The target was the Ribonucleases P/MRP subunit Pop8-like domain-containing protein from Hanseniaspora.

Target sequence: MRSDDWYIYKLKLSTMTMEDSDIVIDDITWKQFIIQALGKTHGLFGQGVEQHILDTKKILIAEEYMNIAYVQVSKIDDKVFGNAINTYINYSLIDDKPLVCTVLQKTDEFEKLEVNEEEKLWKKKLLEKLEEQ

Starting minibinder sequence: GILKKIEGLMYDFNLFAFKVEKSGNPTDAQVGELRSILSEIDFYLQEYKAKHPGDPVLAHIQKVYDWFQRKADELQAEVERANQ

Predicted complex (target, then binder):
Amino acid sequence: MRSDDWYIYKLKLSTMTMEDSDIVIDDITWKQFIIQALGKTHGLFGQGVEQHILDTKKILIAEEYMNIAYVQVSKIDDKVFGNAINTYINYSLIDDKPLVCTVLQKTDEFEKLEVNEEEKLWKKKLLEKLEEQ
Amino acid sequence: GILKKIEGLMYDFNLFAFKVEKSGNPTDAQVGELRSILSEIDFYLQEYKAKHPGDPVLAHIQKVYDWFQRKADELQAEVERANQ
């Protein structure tokens, strides 16, 4: 089922100087990164972008632990959000290390959101919650 | 300037509202703090409007302000449910 109102982004946050999986990016740090990216690239228009962090987690992908966030973004704001996330580099949230966001997936069909085996129950419960909205 | 102050207040609201929501236990004091940030946004909005009445940014700031008030209302409803 295709949503008329929103996209879900699967985002990865990493540093160019970090080895493997020693850093944990909690949801507050994810939020700070996102709103700083929006503000830096688009000013007060960026701060007005409607975005909702659905979950943050550290999961194993291809033998590497990754810091992942699933973020719901209004389709109206998608161009601003996408530009901000794809262009912003943060140097302050993890000491002076460059923190870079990668969009692993963007979809307006929740069923197509790719998850690993450990995430399947979470995805099923989240779909039920989103359908109740 | 004035717009930069408004941008900073919007940042503060976004982050603090998320922290309140994430806690799962919003309080009257926390919602009051969110409303205080909104009062400051409104104050600077009126100051900017007086100096730049035709600027299209005014409509954007008003739209964000209204959205933030609805967010505060949602959190206030959670406080009221928790207090029953």

All structures and binding outcomes described here were predictions drawn from computed models of the interface, and none was measured.

## Mutant 1: F18->H

In the presence of F18->H, predicted binding to the target was greatly diminished. In the starting design, F18 on helix 1 of the binder lay against target D27, I28, K31 and I53, whereas the histidine mutant could not be placed on the target with confidence. The isoleucines and the aliphatic stem of the lysine probably suited a nonpolar ring better than a smaller, polar imidazole. The starting design remained the reference.

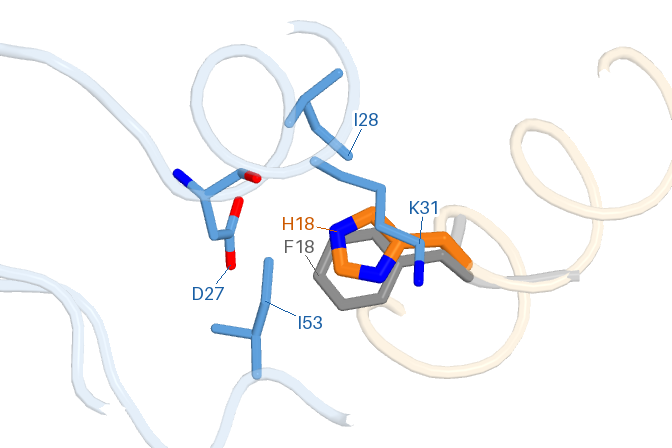
F18->H is overlaid on the earlier design's pose, with the old side chain in gray, the new one in orange and target D27, I28, K31 and I53 in blue. Throughout, dashed lines are the polar contacts of just the one model drawn; some don't hold up in repeat predictions, and the text doesn't count them.

## Mutant 2: N14->Q

The mutation N14->Q was judged a gain for predicted binding. On binder helix 1, N14 had touched target I35 and hydrogen-bonded to the backbone of Q47. Glutamine kept the I35 contact and bonded instead to the side chains of target Q47 and Q51, suggesting that an extra methylene brought the amide within reach of new partners. The gain came despite lost packing between binder Y11, L15 and V64 and target Q47, I35 and G48, respectively. This mutant became the reference.

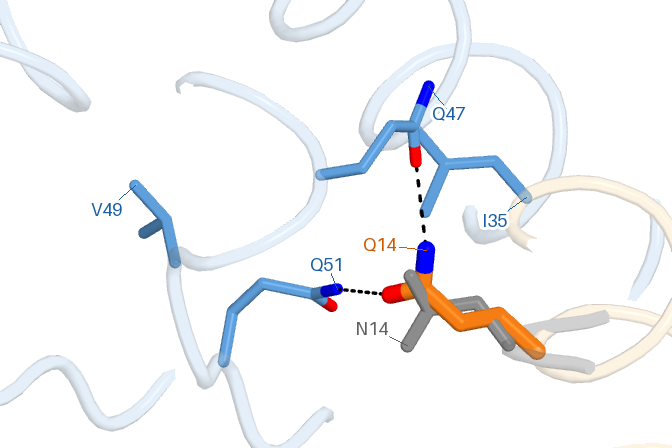
N14->Q is shown with target I35, Q47, V49 and Q51.

## Mutant 3: G32->A

Within helix 2 of the binder, G32->A had an essentially neutral influence on modelled binding. Neither glycine nor alanine made a persistent contact with the target. Alanine generally stabilizes a helix relative to glycine, but any such benefit was not evident here, and the mutation was not retained.

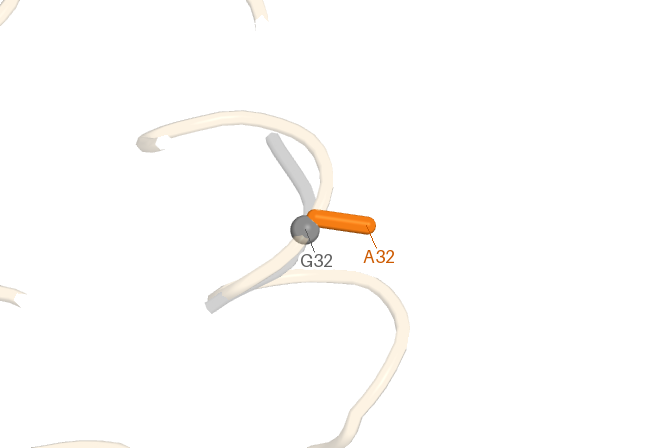
G32->A is shown with no target residue near enough to be drawn.

## Mutant 4: K19->M + H60->Y

With K19->M + H60->Y in place, predicted binding rose sharply. On binder helix 1, methionine rested against target I28 as lysine had, offering that nonpolar residue an uncharged neighbor. On helix 3, tyrosine preserved the histidine's packing with target L44 and F45 and its hydrogen bond to the L44 backbone, while adding bonds to the backbones of F45 and G48. Elsewhere, binder Q14 gained a bond to the backbone of target Q47, and binder V64 recovered its contact with target G48.

The contacts changed more around position 60, but the two mutations arrived together, so the gain could not be assigned to either alone. Both were carried into the new reference.

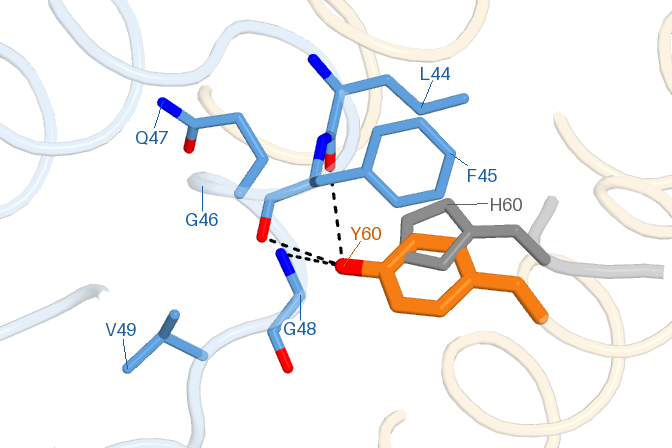
H60->Y is shown beside the target segment from L44 to V49.

## Mutant 5: F18->R

Introduced into this reference, F18->R was a severe setback for computed binding. Phenylalanine had still covered target D27, I28, K31 and I53, and no reliable arrangement of the complex emerged with arginine. Although arginine could in principle pair with D27, it would also bring a positive charge toward K31 and the isoleucines. Together with the histidine result, this suggested that the site preferred a nonpolar side chain. F18 was kept.

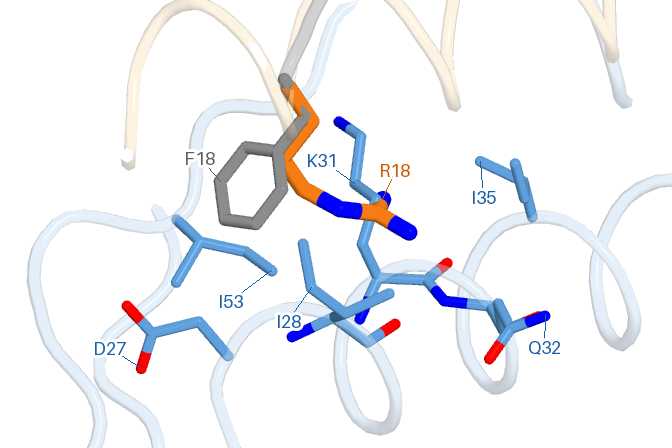
F18->R is overlaid on the earlier design's pose, near target D27, I28, K31, Q32, I35 and I53.

## Mutant 6: E47->A + W67->F

In the presence of E47->A + W67->F, modelled binding appeared largely unaffected. Binder position 47, on helix 2, had no lasting contact with the target before or after the change. On helix 3, W67 had spanned target G48, V49 and E50, while the smaller phenylalanine reached only E50. The broader packing of the indole therefore seemed to contribute little, although compensation between the mutations could not be excluded. Neither was adopted.

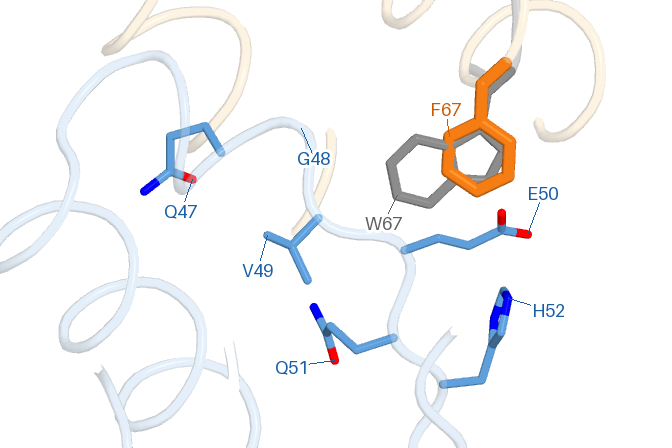
W67->F is shown beside the target segment from Q47 to H52.

## Mutant 7: Y11->L

The mutation Y11->L counted as a heavy loss for predicted binding. From binder helix 1, tyrosine had lain across target I35, Q36 and Q47 and formed a hydrogen bond with Q36. Leucine retained only the I35 contact, and the bond between binder Q14 and target Q51 also disappeared. This partly polar surface probably called for both the reach of the ring and its hydroxyl, though leucine removed the two at once and left their shares unresolved. The reference was unchanged.

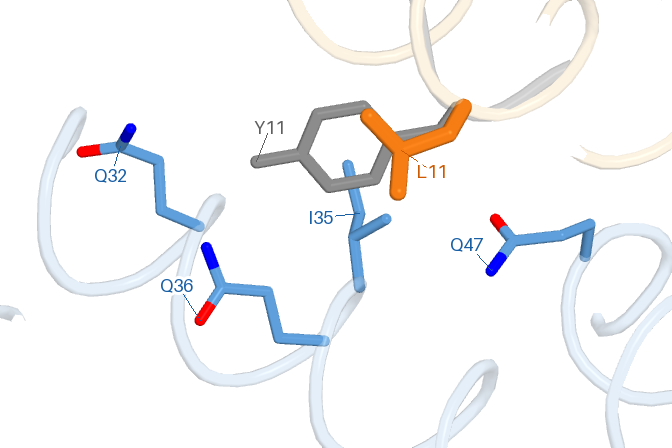
Y11->L is shown with target Q32, I35, Q36 and Q47.

## Mutant 8: E7->G

Within the binding region of helix 1, E7->G disfavored binding in the model. Glutamate had rested against target G43 and L44, whereas glycine only grazed L44 and Q47. Binder I6 gained a contact with target L44, but this evidently did not compensate. The missing side chain, the tendency of glycine to loosen a helix, or both may have been responsible. E7 was retained.

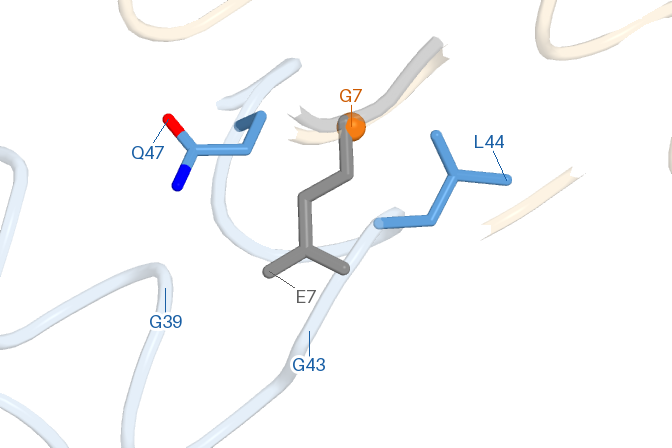
E7->G is shown with target G39, G43, L44 and Q47.

## Mutant 9: W67->R

With W67->R in place, computed binding rose. Arginine on binder helix 3 gave up the tryptophan's packing against target G48 and V49, stayed in contact with E50 and formed a hydrogen bond to the G48 backbone. Meanwhile, binder Y60 lost its bond to the backbone of target L44. A flexible hydrogen-bond donor apparently served this site better than either aromatic residue tried. Its positive charge may also have complemented E50, although no salt bridge was seen in this mutant, which became the reference.

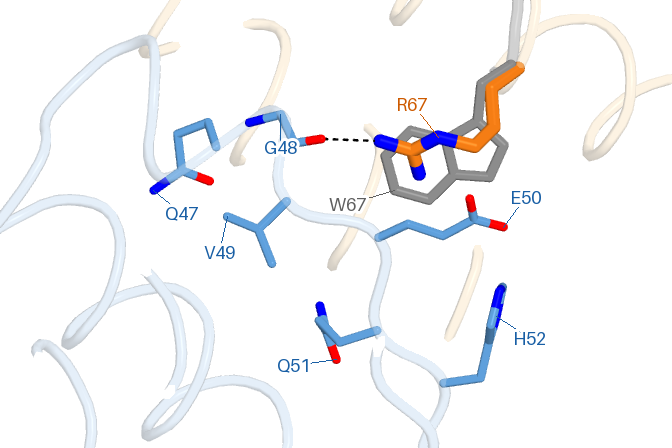
W67->R is shown with target Q47, G48, V49, E50, Q51 and H52.

## Mutant 10: Y60->N

Introduced into binder helix 3, Y60->N was a setback for predicted binding. In the current reference, tyrosine lay against target F45 and G48 and hydrogen-bonded to the F45 backbone. Asparagine kept only the packing with F45, while binder I6 picked up a contact with target L44. The short amide probably could neither cover the same surface nor reach the backbone as the phenol did. The mutation was discarded.

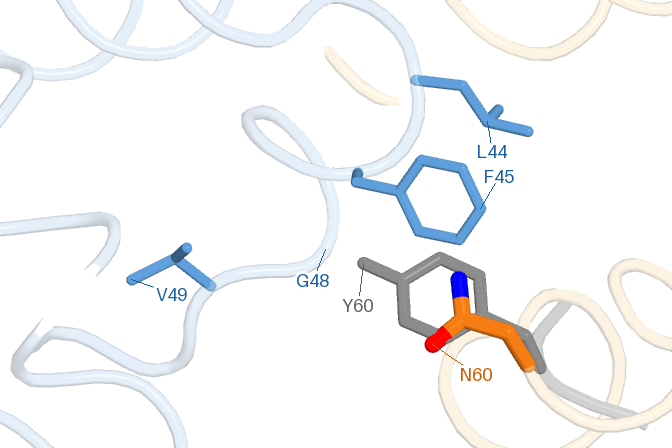
Y60->N is shown with target L44, F45, G48 and V49.

## Mutant 11: Y60->Q

In the presence of Y60->Q, modelled binding appeared strongly diminished. Like asparagine, glutamine touched target F45 but lost the backbone bond and the G48 contact, and binder I6 again met target L44. Lengthening the amide thus restored nothing, which supported a role for the rigid ring and its hydroxyl. The contacts did not explain why glutamine cost more than asparagine. Y60 stayed in the reference.

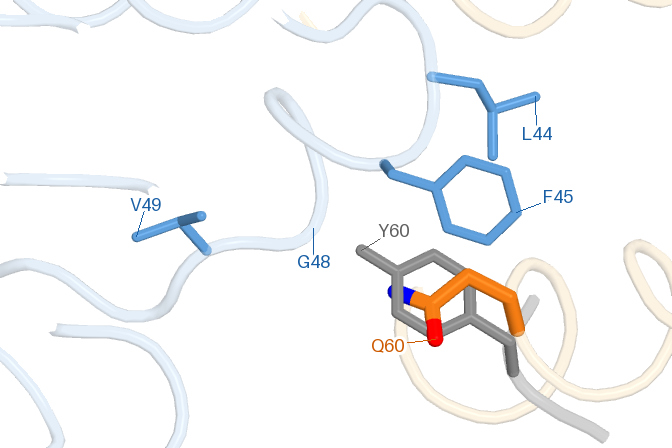
Y60->Q is shown with target L44, F45, G48 and V49.

## Mutant 12: E7->H

The mutation E7->H was judged a loss for computed binding. Histidine on binder helix 1 kept the glutamate's contacts with target G43 and L44 and extended to G39 and Q47, while binder I6 gained packing with L44. However, binder Y11 lost its contact with target Q47, and binder Y60 lost its contact with target G48. The ring may have made its own contacts at the expense of more useful ones. Since glycine had also fared poorly, the charge or helix-forming tendency of glutamate may have mattered too. E7 was again kept.

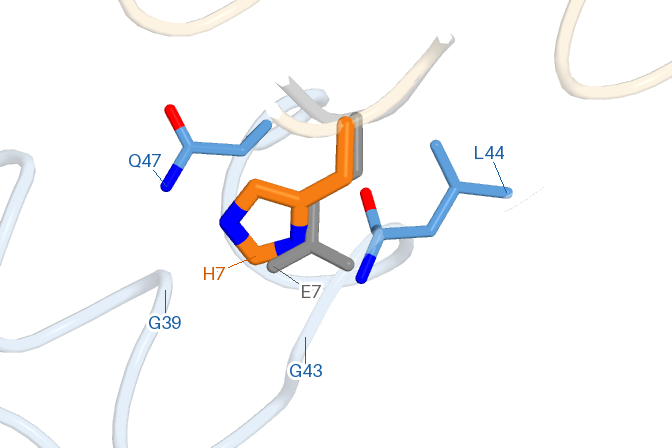
E7->H is shown with target G39, G43, L44 and Q47.

## Mutant 13: M10->S

On the binding face of helix 1, M10->S was predicted to disfavor binding. Methionine had nestled against target L44 and Q47, but serine made only a glancing contact with Q47. A short polar side chain presumably left the target leucine without the hydrophobic cover that methionine had supplied. The mutation was not carried forward.

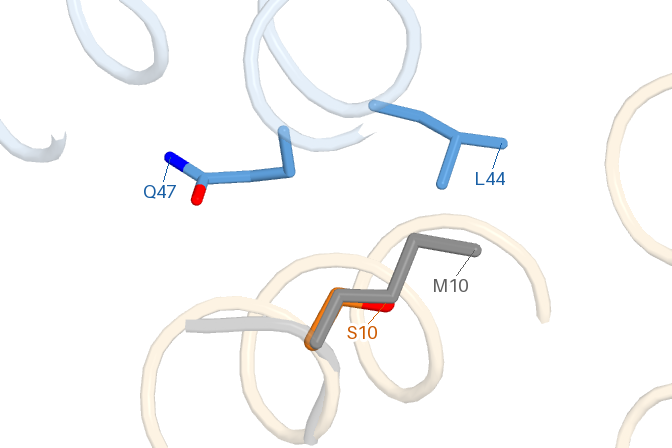
M10->S is shown with target L44 and Q47.

## Mutant 14: L3->E

With L3->E in place, expected binding stayed about level. Near the start of binder helix 1, leucine and glutamate alike only brushed target L44, and a new contact between binder I6 and L44 brought no evident benefit. Position 3 seemed peripheral enough to tolerate a charge in place of a hydrophobic group. The reference kept L3.

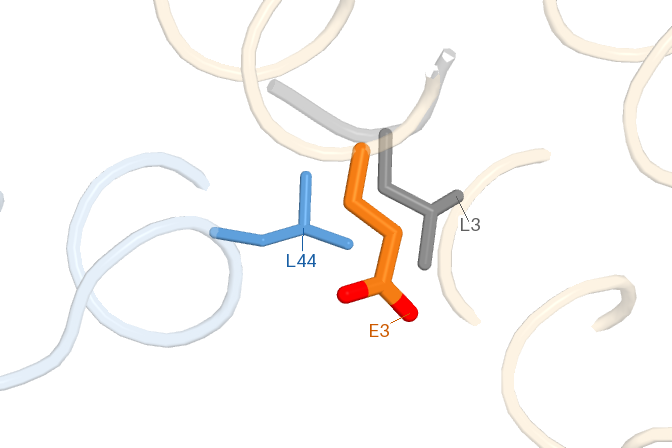
L3->E is shown with target L44.

## Mutant 15: L15->Y

Introduced into binder helix 1, L15->Y was an approximately neutral change for predicted binding. Leucine had contacted target Q32, and the larger tyrosine reached I28 as well. A salt bridge also appeared between binder R67 and target E50. The contacts did not reveal why these additions brought no gain, although exposed interactions often return little once the cost of displacing water is paid. The mutation was not adopted.

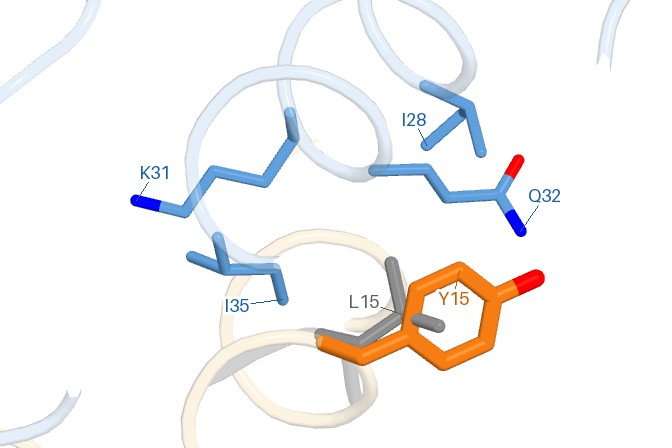
L15->Y is shown with target I28, K31, Q32 and I35.

## Mutant 16: T27->N

In the presence of T27->N, computed binding appeared essentially unaffected. The position lay in a binder loop, where neither residue engaged the target in a sustained way. An exchange of small polar side chains there plausibly left the interface undisturbed, and the reference stood.

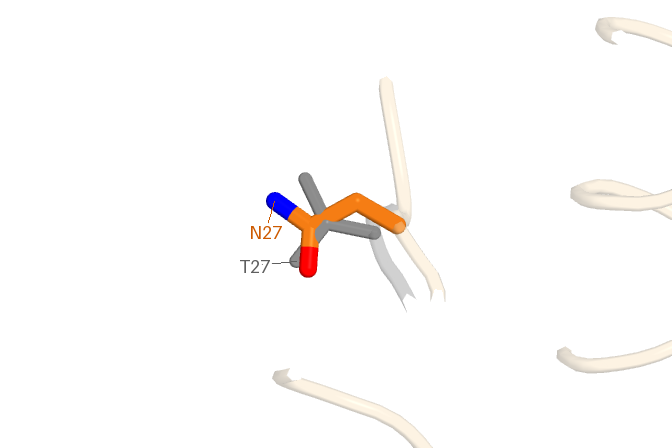
T27->N is shown with no target residue near enough to be drawn.

## The final design and the target's preferences

The best design overall was mutant 9, which carried N14->Q + K19->M + H60->Y + W67->R. Its predicted binding was far better than that of the starting design, and its interface was modelled with confidence.

Final minibinder sequence: GILKKIEGLMYDFQLFAFMVEKSGNPTDAQVGELRSILSEIDFYLQEYKAKHPGDPVLAYIQKVYDRFQRKADELQAEVERANQ

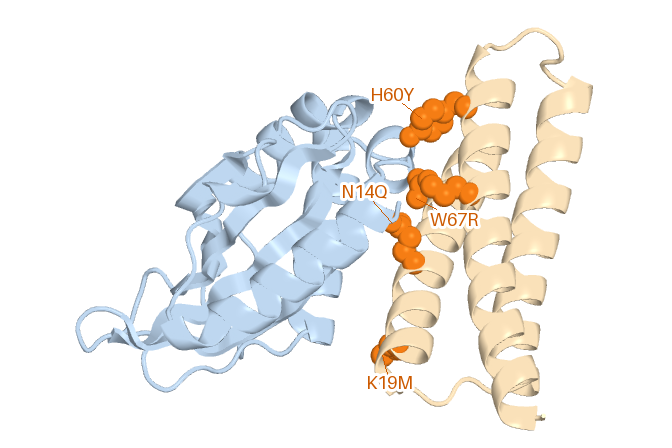
The whole final complex is shown with the target in pale blue, the binder in pale orange and the side chains that differ from the start as orange spheres.

The predictions favored a binder that engaged this target through helices 1 and 3, combining nonpolar packing with well-placed hydrogen bonds. On helix 1, they favored a nonpolar ring at position 18 against target I28, K31 and I53, and a tyrosine at position 11 to cover target I35 and bond to Q36. Glutamine was preferred to asparagine at position 14, beside target Q47, while a long hydrophobic residue at position 10 and glutamate at position 7 suited the surface around target L44. On helix 3, the preference was for side chains able to bond to the target backbone, namely tyrosine at position 60 for F45 and arginine at position 67 for G48.

Other binder residues supported the modelled interface without being tested individually: M19 lay against target I28, K22 formed a salt bridge with target D27, and V57, I61 and V64 met target F45, L44 and G48, respectively. The substitutions tried at binder positions 3, 15, 27, 32 and 47, the last only as part of a pair, made little difference, and added contacts did not by themselves signal a better design. The predictions argued against polar or charged replacements for binder F18, leucine in place of Y11, amides in place of Y60, a small polar residue in place of M10, and glycine or histidine in place of E7.